The target was ribosome-binding factor A from an unclassified Candidatus Omnitrophota bacterium.

Target sequence, possibly a single domain: MSRLERVAQQLKREISKILLSEVQDPRIGFLTVTNVKVSPDLRVAKVYYTILGDEKLRESTQEGLESATRYIRRLVAHRMKIKFIPEIRFYFDSELTRRLKVDKILDELRDETMEFDKEEDSSEQ

Starting nanobody, numbered sequentially along the chain: QVQLQESGGGLVQPGGSLRLSCAASGSTSSINTMGWYRQAPGKQRELVAAIRGDVSTYYADSVKGRFTISRDNAKNTVYLQMNSLKPEDTAVYYCTAKDVDRDERYWGQGTQVTVSS

Backbone model:
Amino acid sequence: MSRLERVAQQLKREISKILLSEVQDPRIGFLTVTNVKVSPDLRVAKVYYTILGDEKLRESTQEGLESATRYIRRLVAHRMKIKFIPEIRFYFDSELTRRLKVDKILDELRDETMEFDKEEDSSEQ
Amino acid sequence: QVQLQESGGGLVQPGGSLRLSCAASGSTSSINTMGWYRQAPGKQRELVAAIRGDVSTYYADSVKGRFTISRDNAKNTVYLQMNSLKPEDTAVYYCTAKDVDRDERYWGQGTQVTVSS
């Protein structure tokens, strides 16, 4: 595993713990960190997340994350004992949302008679 | 690991009140955030209210001032007091909880709330 991959995995663990245990906003207590991507120069960490809800909840949750970013960066630095802290940017993970809709469709088809697994358009939702 | 058991739903007239309860049992020591989602027929499940610990609360705009979430940590129970109920509040209400250590979410089976004149 490369250094970037090790740093990204450590950041994912620490940011997830911080969001679930250290941030006061209850909406943030319900989100899931799905991925962290770190720039090659270690200056930026892109944090991808999901939360179940409508677009209004997603927008308000994004605002709460942005407001808490400075606090989150301080806690990350403390927990990882690093001298510099990458800039942390939060992004809603729309690809994971799409994959979850497909998995739901496949589960419904599995409960019925097996025909052919070739109906790509049936997973539009 | 964690089981959530809801109660308190039912049929009520507009302007009436209901109190929902959700008791958590099992391995509850790392449950920090609990809350209520609701889902009306044909609509997406929406977050109604949430509580972190017993102090920090969130409410959807549609229920602010009418609903109050509270928590009894000794009983591992969360409550939703619903006042001034409107037909638009009709939905199945689901209790949910998030495990900090396992990053896992648990759901109750849901309780029906029907507001009808």
């Amino acid at each position: 595993m490369s250094r970037l991959e090790r740093v990204a995995q450590q950041l994912k663990r620490e940011i997830s713990k911080i969001l679930l245990s250290e941030v006061q906003d209850p909406r943030i207590g319900f989100l899931t960190v799905t991925n962290v991507k770190v720039s090659p120069d270690l200056r930026v960490a892109k944090v991808y997340y999901t939360i179940l809800g409508d677009e209004k909840l997603r927008e308000s949750t994004q605002e709460g994350l942005e407001s808490a970013t400075r606090y989150i960066r301080r806690l990350v630095a403390h927990r990882m004992k690093i001298k510099f802290i990458p800039e942390i940017r939060f992004y809603f993970d729309s690809e994971l949302t799409r994959r979850l809709k497909v998995d739901k469709i496949l589960d419904e088809l599995r409960d019925e008679t097996m025909e052919f697994d070739k109906e790509e358009d049936s997973s539009e939702q | 690991q964690v089981q959530l058991q809801e109660s308190g739903g039912g049929l009520v007239q507009p302007g009436g009140s209901l109190r929902l309860s959700c008791a958590a049992s099992g391995s509850t020591s790392s449950i920090n955030t609990m809350g209520w989602y609701r889902q009306a027929p044909g609509k997406q499940r929406e977050l109604v209210a949430a509580i972190r610990g017993d102090v920090s609360t969130y409410y959807a705009d549609s229920v602010k001032g009418r609903f109050t979430i509270s928590r009894d940590n000794a009983k591992n129970t969360v409550y939703l007091q619903m006042n001034s109920l409107k037909p638009e509040d009709t939905a199945v209400y689901y209790c949910t909880a998030k495990d900090v250590d396992r990053d896992e979410r648990y759901w109750g089976q849901g309780t029906q709330v029907t507001v009808s004149s």

None of these binders was made or assayed, and every structure and binding effect is a computed prediction.

In the first round, with S56G in place, the binder was predicted to bind much more weakly. Its Ser56, in CDR2, had hydrogen-bonded to the target's Gln24 and rested against Pro26, whereas the variant could not be placed reliably on the target. Glycine removed the hydroxyl and added backbone freedom, either of which might have unsettled the loop. The starting design remained the running best.

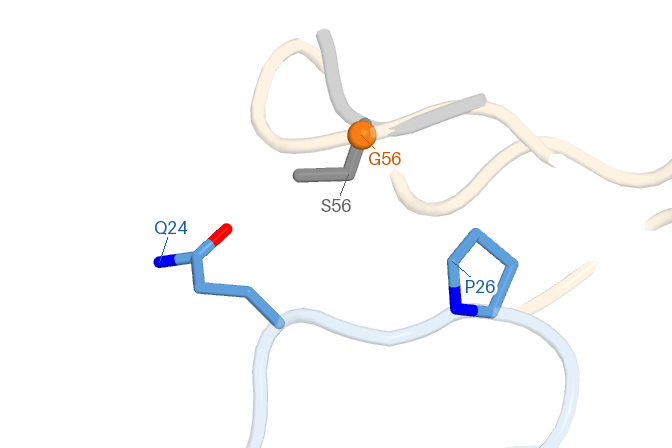
S56G laid onto the earlier pose beside target Gln24 and Pro26, with the old side chain in gray, the new in orange and target residues in blue. Only one of the repeated predictions is pictured each time, with dashes for its possible hydrogen bonds; some don't hold up in repeat predictions, and the text doesn't count them.

What G35N did to predicted binding in the second round was weaken it sharply. The binder's Gly35, in CDR1, had only grazed the target's Phe30, and with asparagine the binding geometry became uncertain. There may have been little room for a polar side chain beside that ring. Glycine was retained.

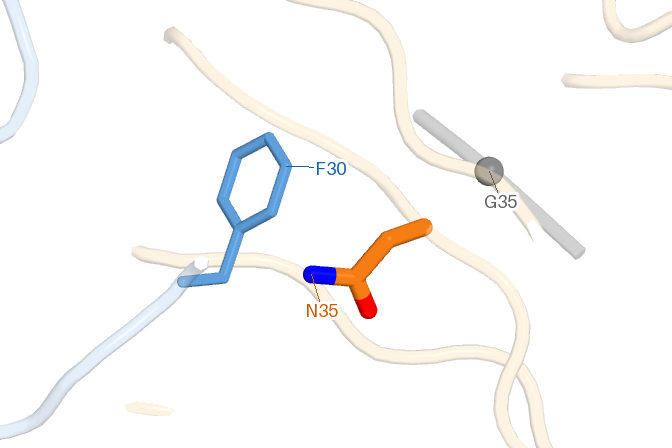
G35N beside target Phe30.

The N32L+S56P+T57F+T96K variant of the third round lost much of its predicted affinity and was discarded. In the binder, Asn32 had hydrogen-bonded to the backbone of target Leu20, Ser56 had engaged Gln24 and Pro26, Thr57 had brushed Pro26, and Thr96 in CDR3 had lain against Phe30. The edits removed polar groups and put a charge near an aromatic ring, but no dependable complex emerged and none could be singled out.

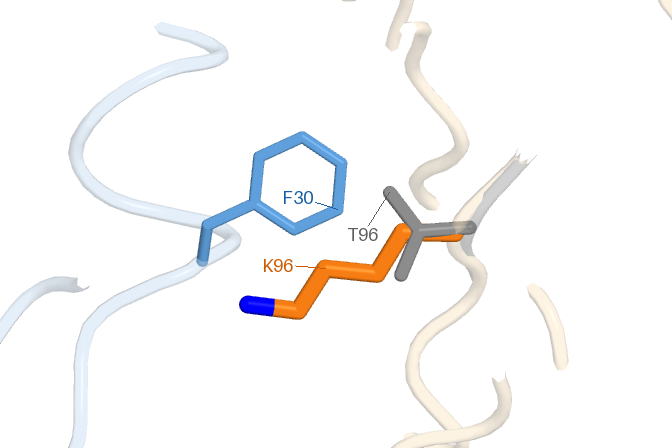
T96K laid onto the earlier pose beside target Phe30.

In the fourth round, the modeled complex suggested that R52K tightened binding relative to the running best. The binder's Arg52, in CDR2, had hydrogen-bonded to the backbone of target Leu19, Leu20 and Val23, where a helix gives way to a loop. Lysine preserved those bonds and the packing against Gln24 and Pro26, but no longer packed against Leu20 or Val23; binder Asp61 also lost its packing with target Lys56.

The contacts alone therefore did not explain the gain. Helix ends often expose carbonyl oxygens that welcome a positive charge, and lysine's compact ammonium group may have fitted these more comfortably. R52K was carried forward.

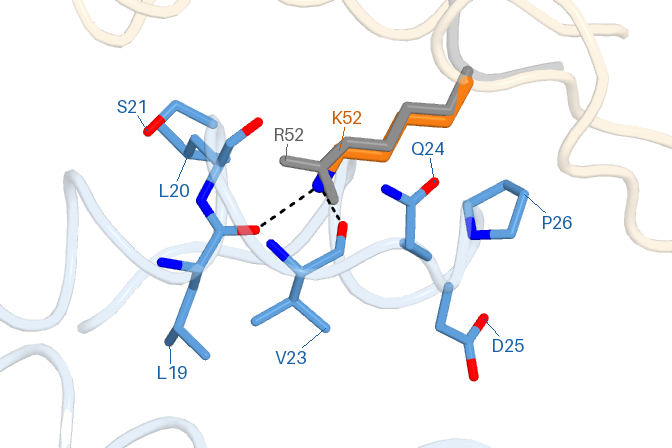
R52K among target Leu19, Leu20, Val23, Gln24 and Pro26.

With K52F in place in the fifth round, the binder was expected to bind far worse. Phenylalanine could donate none of Lys52's hydrogen bonds to target Leu19, Leu20 and Val23, and the variant found no convincing position. The site appeared to need a charged donor more than hydrophobic bulk, and lysine stayed.

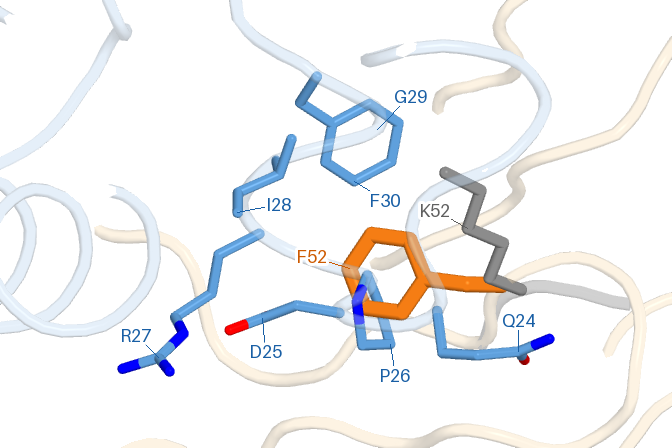
K52F laid onto the earlier pose along the target loop from Gln24 to Phe30.

The effect of M34G+S56L+Y58E in the sixth round was to weaken predicted binding severely. The binder's Met34 had scarcely reached target Phe30, but Ser56 had bonded to Gln24, and Tyr58 in CDR2 had spread across Pro26, Arg27 and Leu57. The variant's placement was unresolved. Losing the ring or the hydroxyl could have contributed, as could destabilizing the nanobody by removing a methionine that usually faces its core. All were dropped.

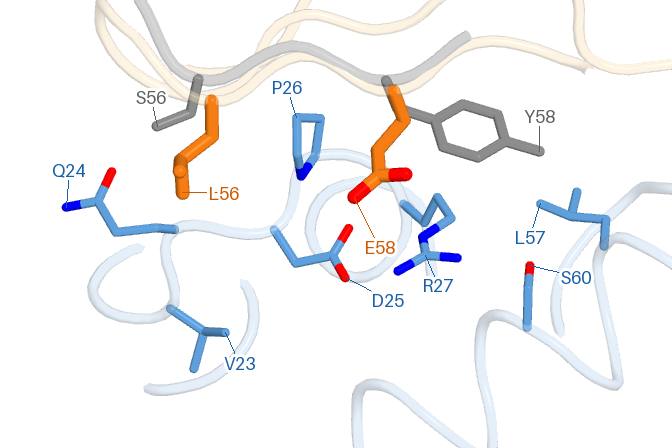
Y58E and S56L laid onto the earlier pose near target Gln24, Pro26, Arg27 and Leu57.

In the seventh round, the T33A+G35N+Y58R+K98R variant suffered a large loss of computed affinity. Binder Thr33, in CDR1, had covered target Pro26, Gly29 and Phe30, and Tyr58 had covered Pro26, Arg27 and Leu57. Lys98, in CDR3, had leaned on Leu20 and Phe30 while hydrogen-bonding to Thr32 and the Leu31 backbone. No trustworthy arrangement replaced these contacts. G35N had already been damaging alone, so the rejected set revealed little about the other edits.

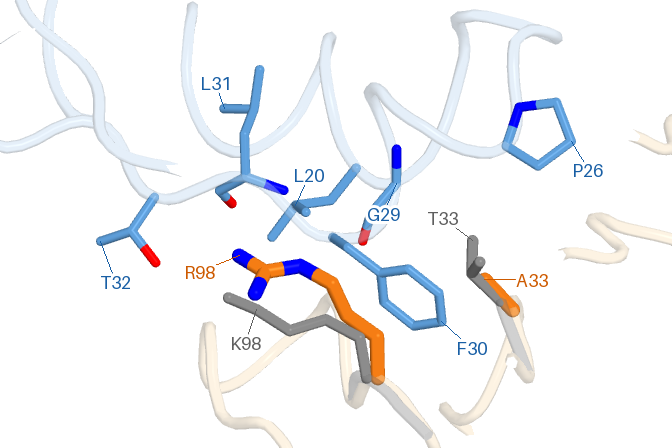
K98R and T33A laid onto the earlier pose near target Leu20, Pro26, Gly29, Phe30, Leu31 and Thr32.

Modeling in the eighth round suggested that A50V+I51T+T57L greatly loosened binding. Within the binder's CDR2, Ala50 had sat against target Phe30, while Ile51 and Thr57 had only skimmed Pro26. The variant could not be docked with any certainty, and such modest contacts did not explain why. A disturbance of the loop's own structure was possible. The running best was unchanged.

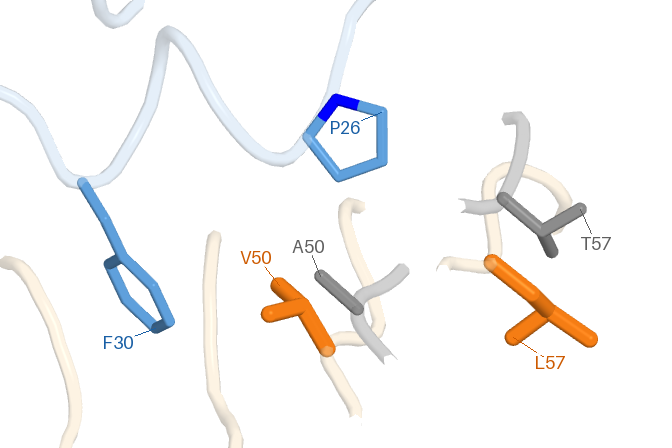
A50V and T57L near target Pro26 and Phe30.

With T33L+A50H+D101E in place in the ninth round, the binder was predicted to bind much better. Its Leu33 kept threonine's contacts with target Gly29 and Phe30 and exchanged Pro26 for Leu20. His50 lay against Phe30, as alanine had, and added a hydrogen bond to the Pro26 backbone. Glu101, in CDR3, just reached target Lys17, whereas the shorter aspartate had made no lasting contact.

Nearby, the binder's Lys52 traded its backbone bond with Leu20 for one with Ile28 and stopped packing on Gln24, while Ser56 gained a bond to the Gln24 backbone. Binder Val100 met Lys17, and Leu47 left Phe30. Nonpolar cover combined with backbone hydrogen bonds plausibly suited this loop, although no edit could be credited individually. All three entered the running best.

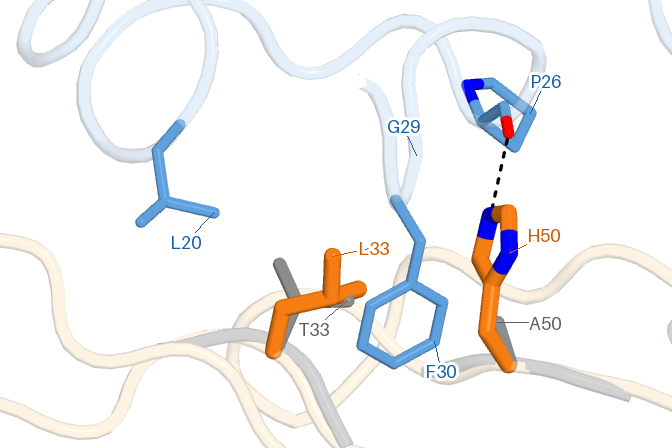
T33L and A50H near target Leu20, Pro26, Gly29 and Phe30, with the old binder laid onto the new pose.

What L33Y+H50W+V100L did in the tenth round was weaken predicted binding considerably. The binder's Leu33 and His50 had both adjoined target Phe30, and Val100 had rested on Lys17 and Leu20. With each enlarged, no well-defined complex was obtained. Crowding around Phe30 and disruption of histidine's bond to Pro26 were plausible causes, and the edits were set aside.

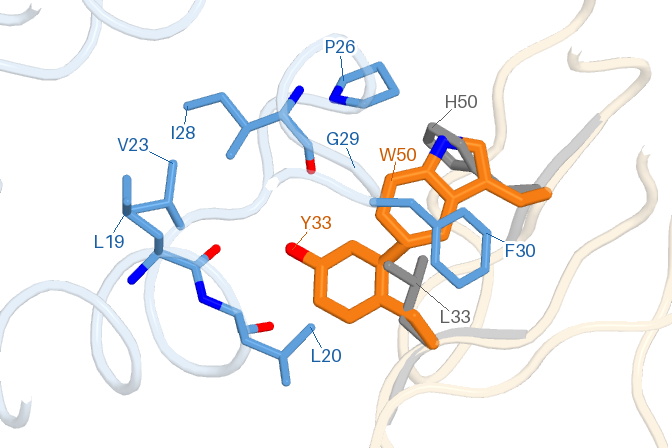
L33Y and H50W laid onto the earlier pose near target Leu20, Pro26, Gly29 and Phe30.

The K98H+V100Y+E104R+R105N variant of the eleventh round, edited only in CDR3, gained predicted affinity. Binder His98 retained lysine's packing against target Leu20 and Phe30 without its hydrogen bonds to Leu31 and Thr32. Tyr100 extended valine's coverage of Lys17 and Leu20 to Ser21. Position 104 had no persistent target contact before or after, and Asn105 only brushed the Phe30 on which arginine had rested.

Elsewhere, binder Tyr37 picked up Phe30, Tyr58 reached Ser60, and Glu101 settled against Lys17. Broader coverage of the target helix may have outweighed the lost bonds, though the edits were never separated. The whole set was carried forward.

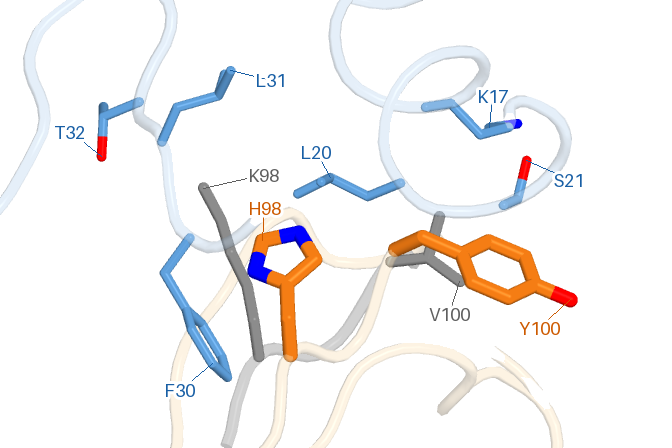
K98H and V100Y near target Lys17, Leu20, Ser21, Phe30, Leu31 and Thr32.

In the twelfth round, the modeled complex suggested that L33A loosened binding substantially. The binder's Leu33 had lain over target Gly29 and Phe30, but alanine reached only Phe30. Packing of binder Asp61 with Lys56 and of Glu101 with Lys17 also disappeared. Because glycine leaves the target backbone exposed, a long side chain was probably needed to fill the space above it. Leucine was kept.

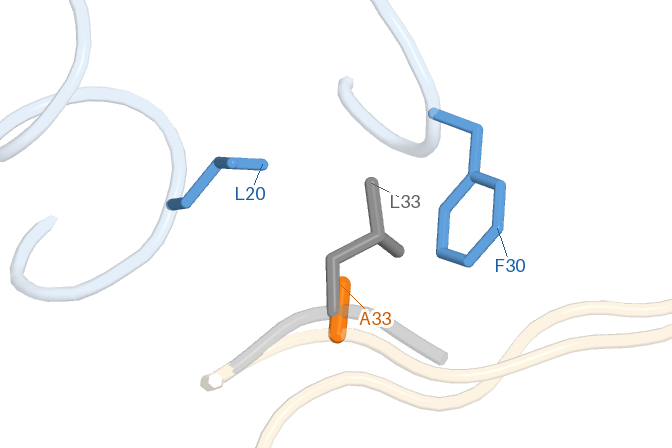
L33A near target Leu20 and Phe30, with the old binder laid onto the new pose.

With L33I+G53P+S56I+Y100F in place in the thirteenth round, the binder was expected to bind much less well. Its Ile33 preserved the contacts with target Gly29 and Phe30, and Pro53, like glycine, had no stable target partner. Ile56 packed against Gln24 and Pro26 but lacked serine's backbone hydrogen bond. Phe100 merely grazed Ser21, surrendering tyrosine's coverage of Lys17 and Leu20.

The binder's Lys52 also switched a backbone bond from Leu19 to Asp25, Tyr58 left Ser60, and Glu101 stopped packing against Lys17. The missing hydroxyls might have mattered, but so might proline's constraint on CDR2. None of the edits was retained.

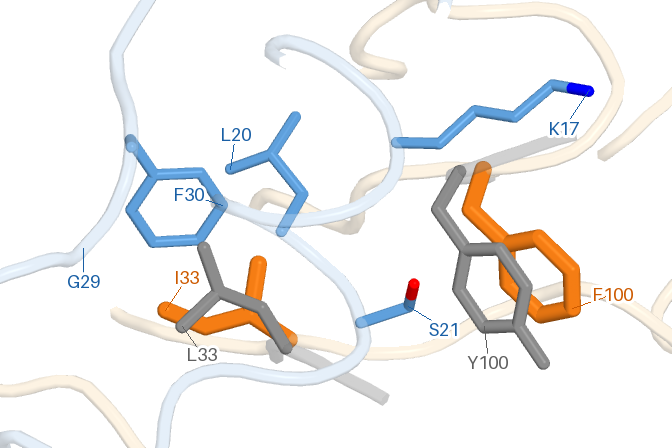
L33I and Y100F near target Lys17, Leu20, Ser21, Gly29 and Phe30.

The effect of G35E in the fourteenth round was a steep fall in predicted binding. The glutamate made only glancing contact with target Gly29 and Phe30. Binder Tyr37 and His50 both lost their packing against Phe30, and Tyr37 lost its hydrogen bond to the Leu52 backbone. New contacts from binder Lys52 to the Asp25 backbone and from Asn105 to Phe30 evidently did not compensate. Together with G35N, this suggested that glycine left space for Phe30 to nestle among neighboring binder residues, and it stayed.

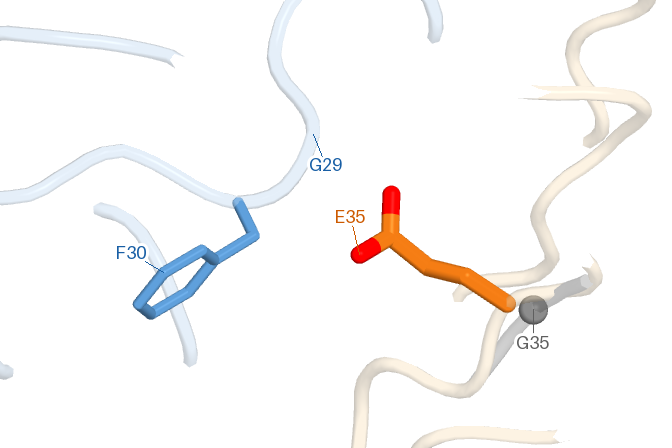
G35E beside target Gly29 and Phe30.

In the fifteenth round, the L33D+K52M+Y58K variant lost a great deal of computed affinity and was rejected. The edits put a charge where binder Leu33 had covered target Gly29 and Phe30, removed Lys52's donor to the Leu19, Val23 and Ile28 backbone, and replaced the Tyr58 ring that spanned Pro26, Arg27, Leu57 and Ser60. No credible binding mode was found, and any of these changes might have been responsible.

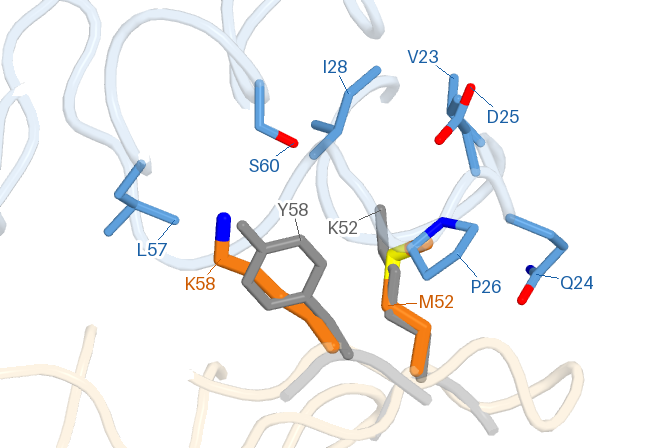
Y58K and K52M laid onto the earlier pose near target Val23, Pro26, Ile28, Leu57 and Ser60.

The best design overall was that of the eleventh round, carrying T33L+A50H+R52K+K98H+V100Y+D101E+E104R+R105N. It had a confidently modeled interface and was predicted to bind far better than the starting nanobody.

Final sequence: QVQLQESGGGLVQPGGSLRLSCAASGSTSSINLMGWYRQAPGKQRELVAHIKGDVSTYYADSVKGRFTISRDNAKNTVYLQMNSLKPEDTAVYYCTAHDYERDRNYWGQGTQVTVSS

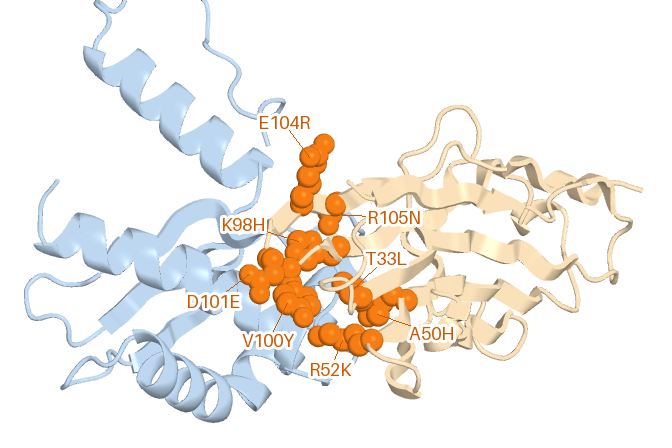
The final complex, with the target in pale blue, the binder in pale orange and side chains differing from the start as orange spheres.

The predictions favored a binder that enclosed the target's Phe30 with Leu33, Tyr37, His50, Thr96 and His98, while leaving position 35 as glycine. They also favored hydrogen bonds to the exposed target backbone: from a compact cation, Lys52, to Leu19, Val23 and Ile28, and from the polar Asn32, His50 and Ser56 to Leu20, Pro26 and Gln24, respectively. Around this center, the best model used the aromatic Tyr58 over target Pro26, Arg27 and Leu57, and Tyr100 along the helix bearing Leu20. Its acidic Glu101 and Asp61 formed salt bridges with target Lys17 and Lys56, while framework residues Tyr37, Arg45 and Trp107 covered Leu52.

The clearest changes to avoid, each unfavorable on its own in the predictions, were asparagine or glutamate at binder position 35, alanine in place of Leu33, phenylalanine at 52 and glycine at 56. Bulkier rings at 33 and 50 and charged replacements for Tyr58 were disfavored only in combination with other edits, so the case against them remained less certain.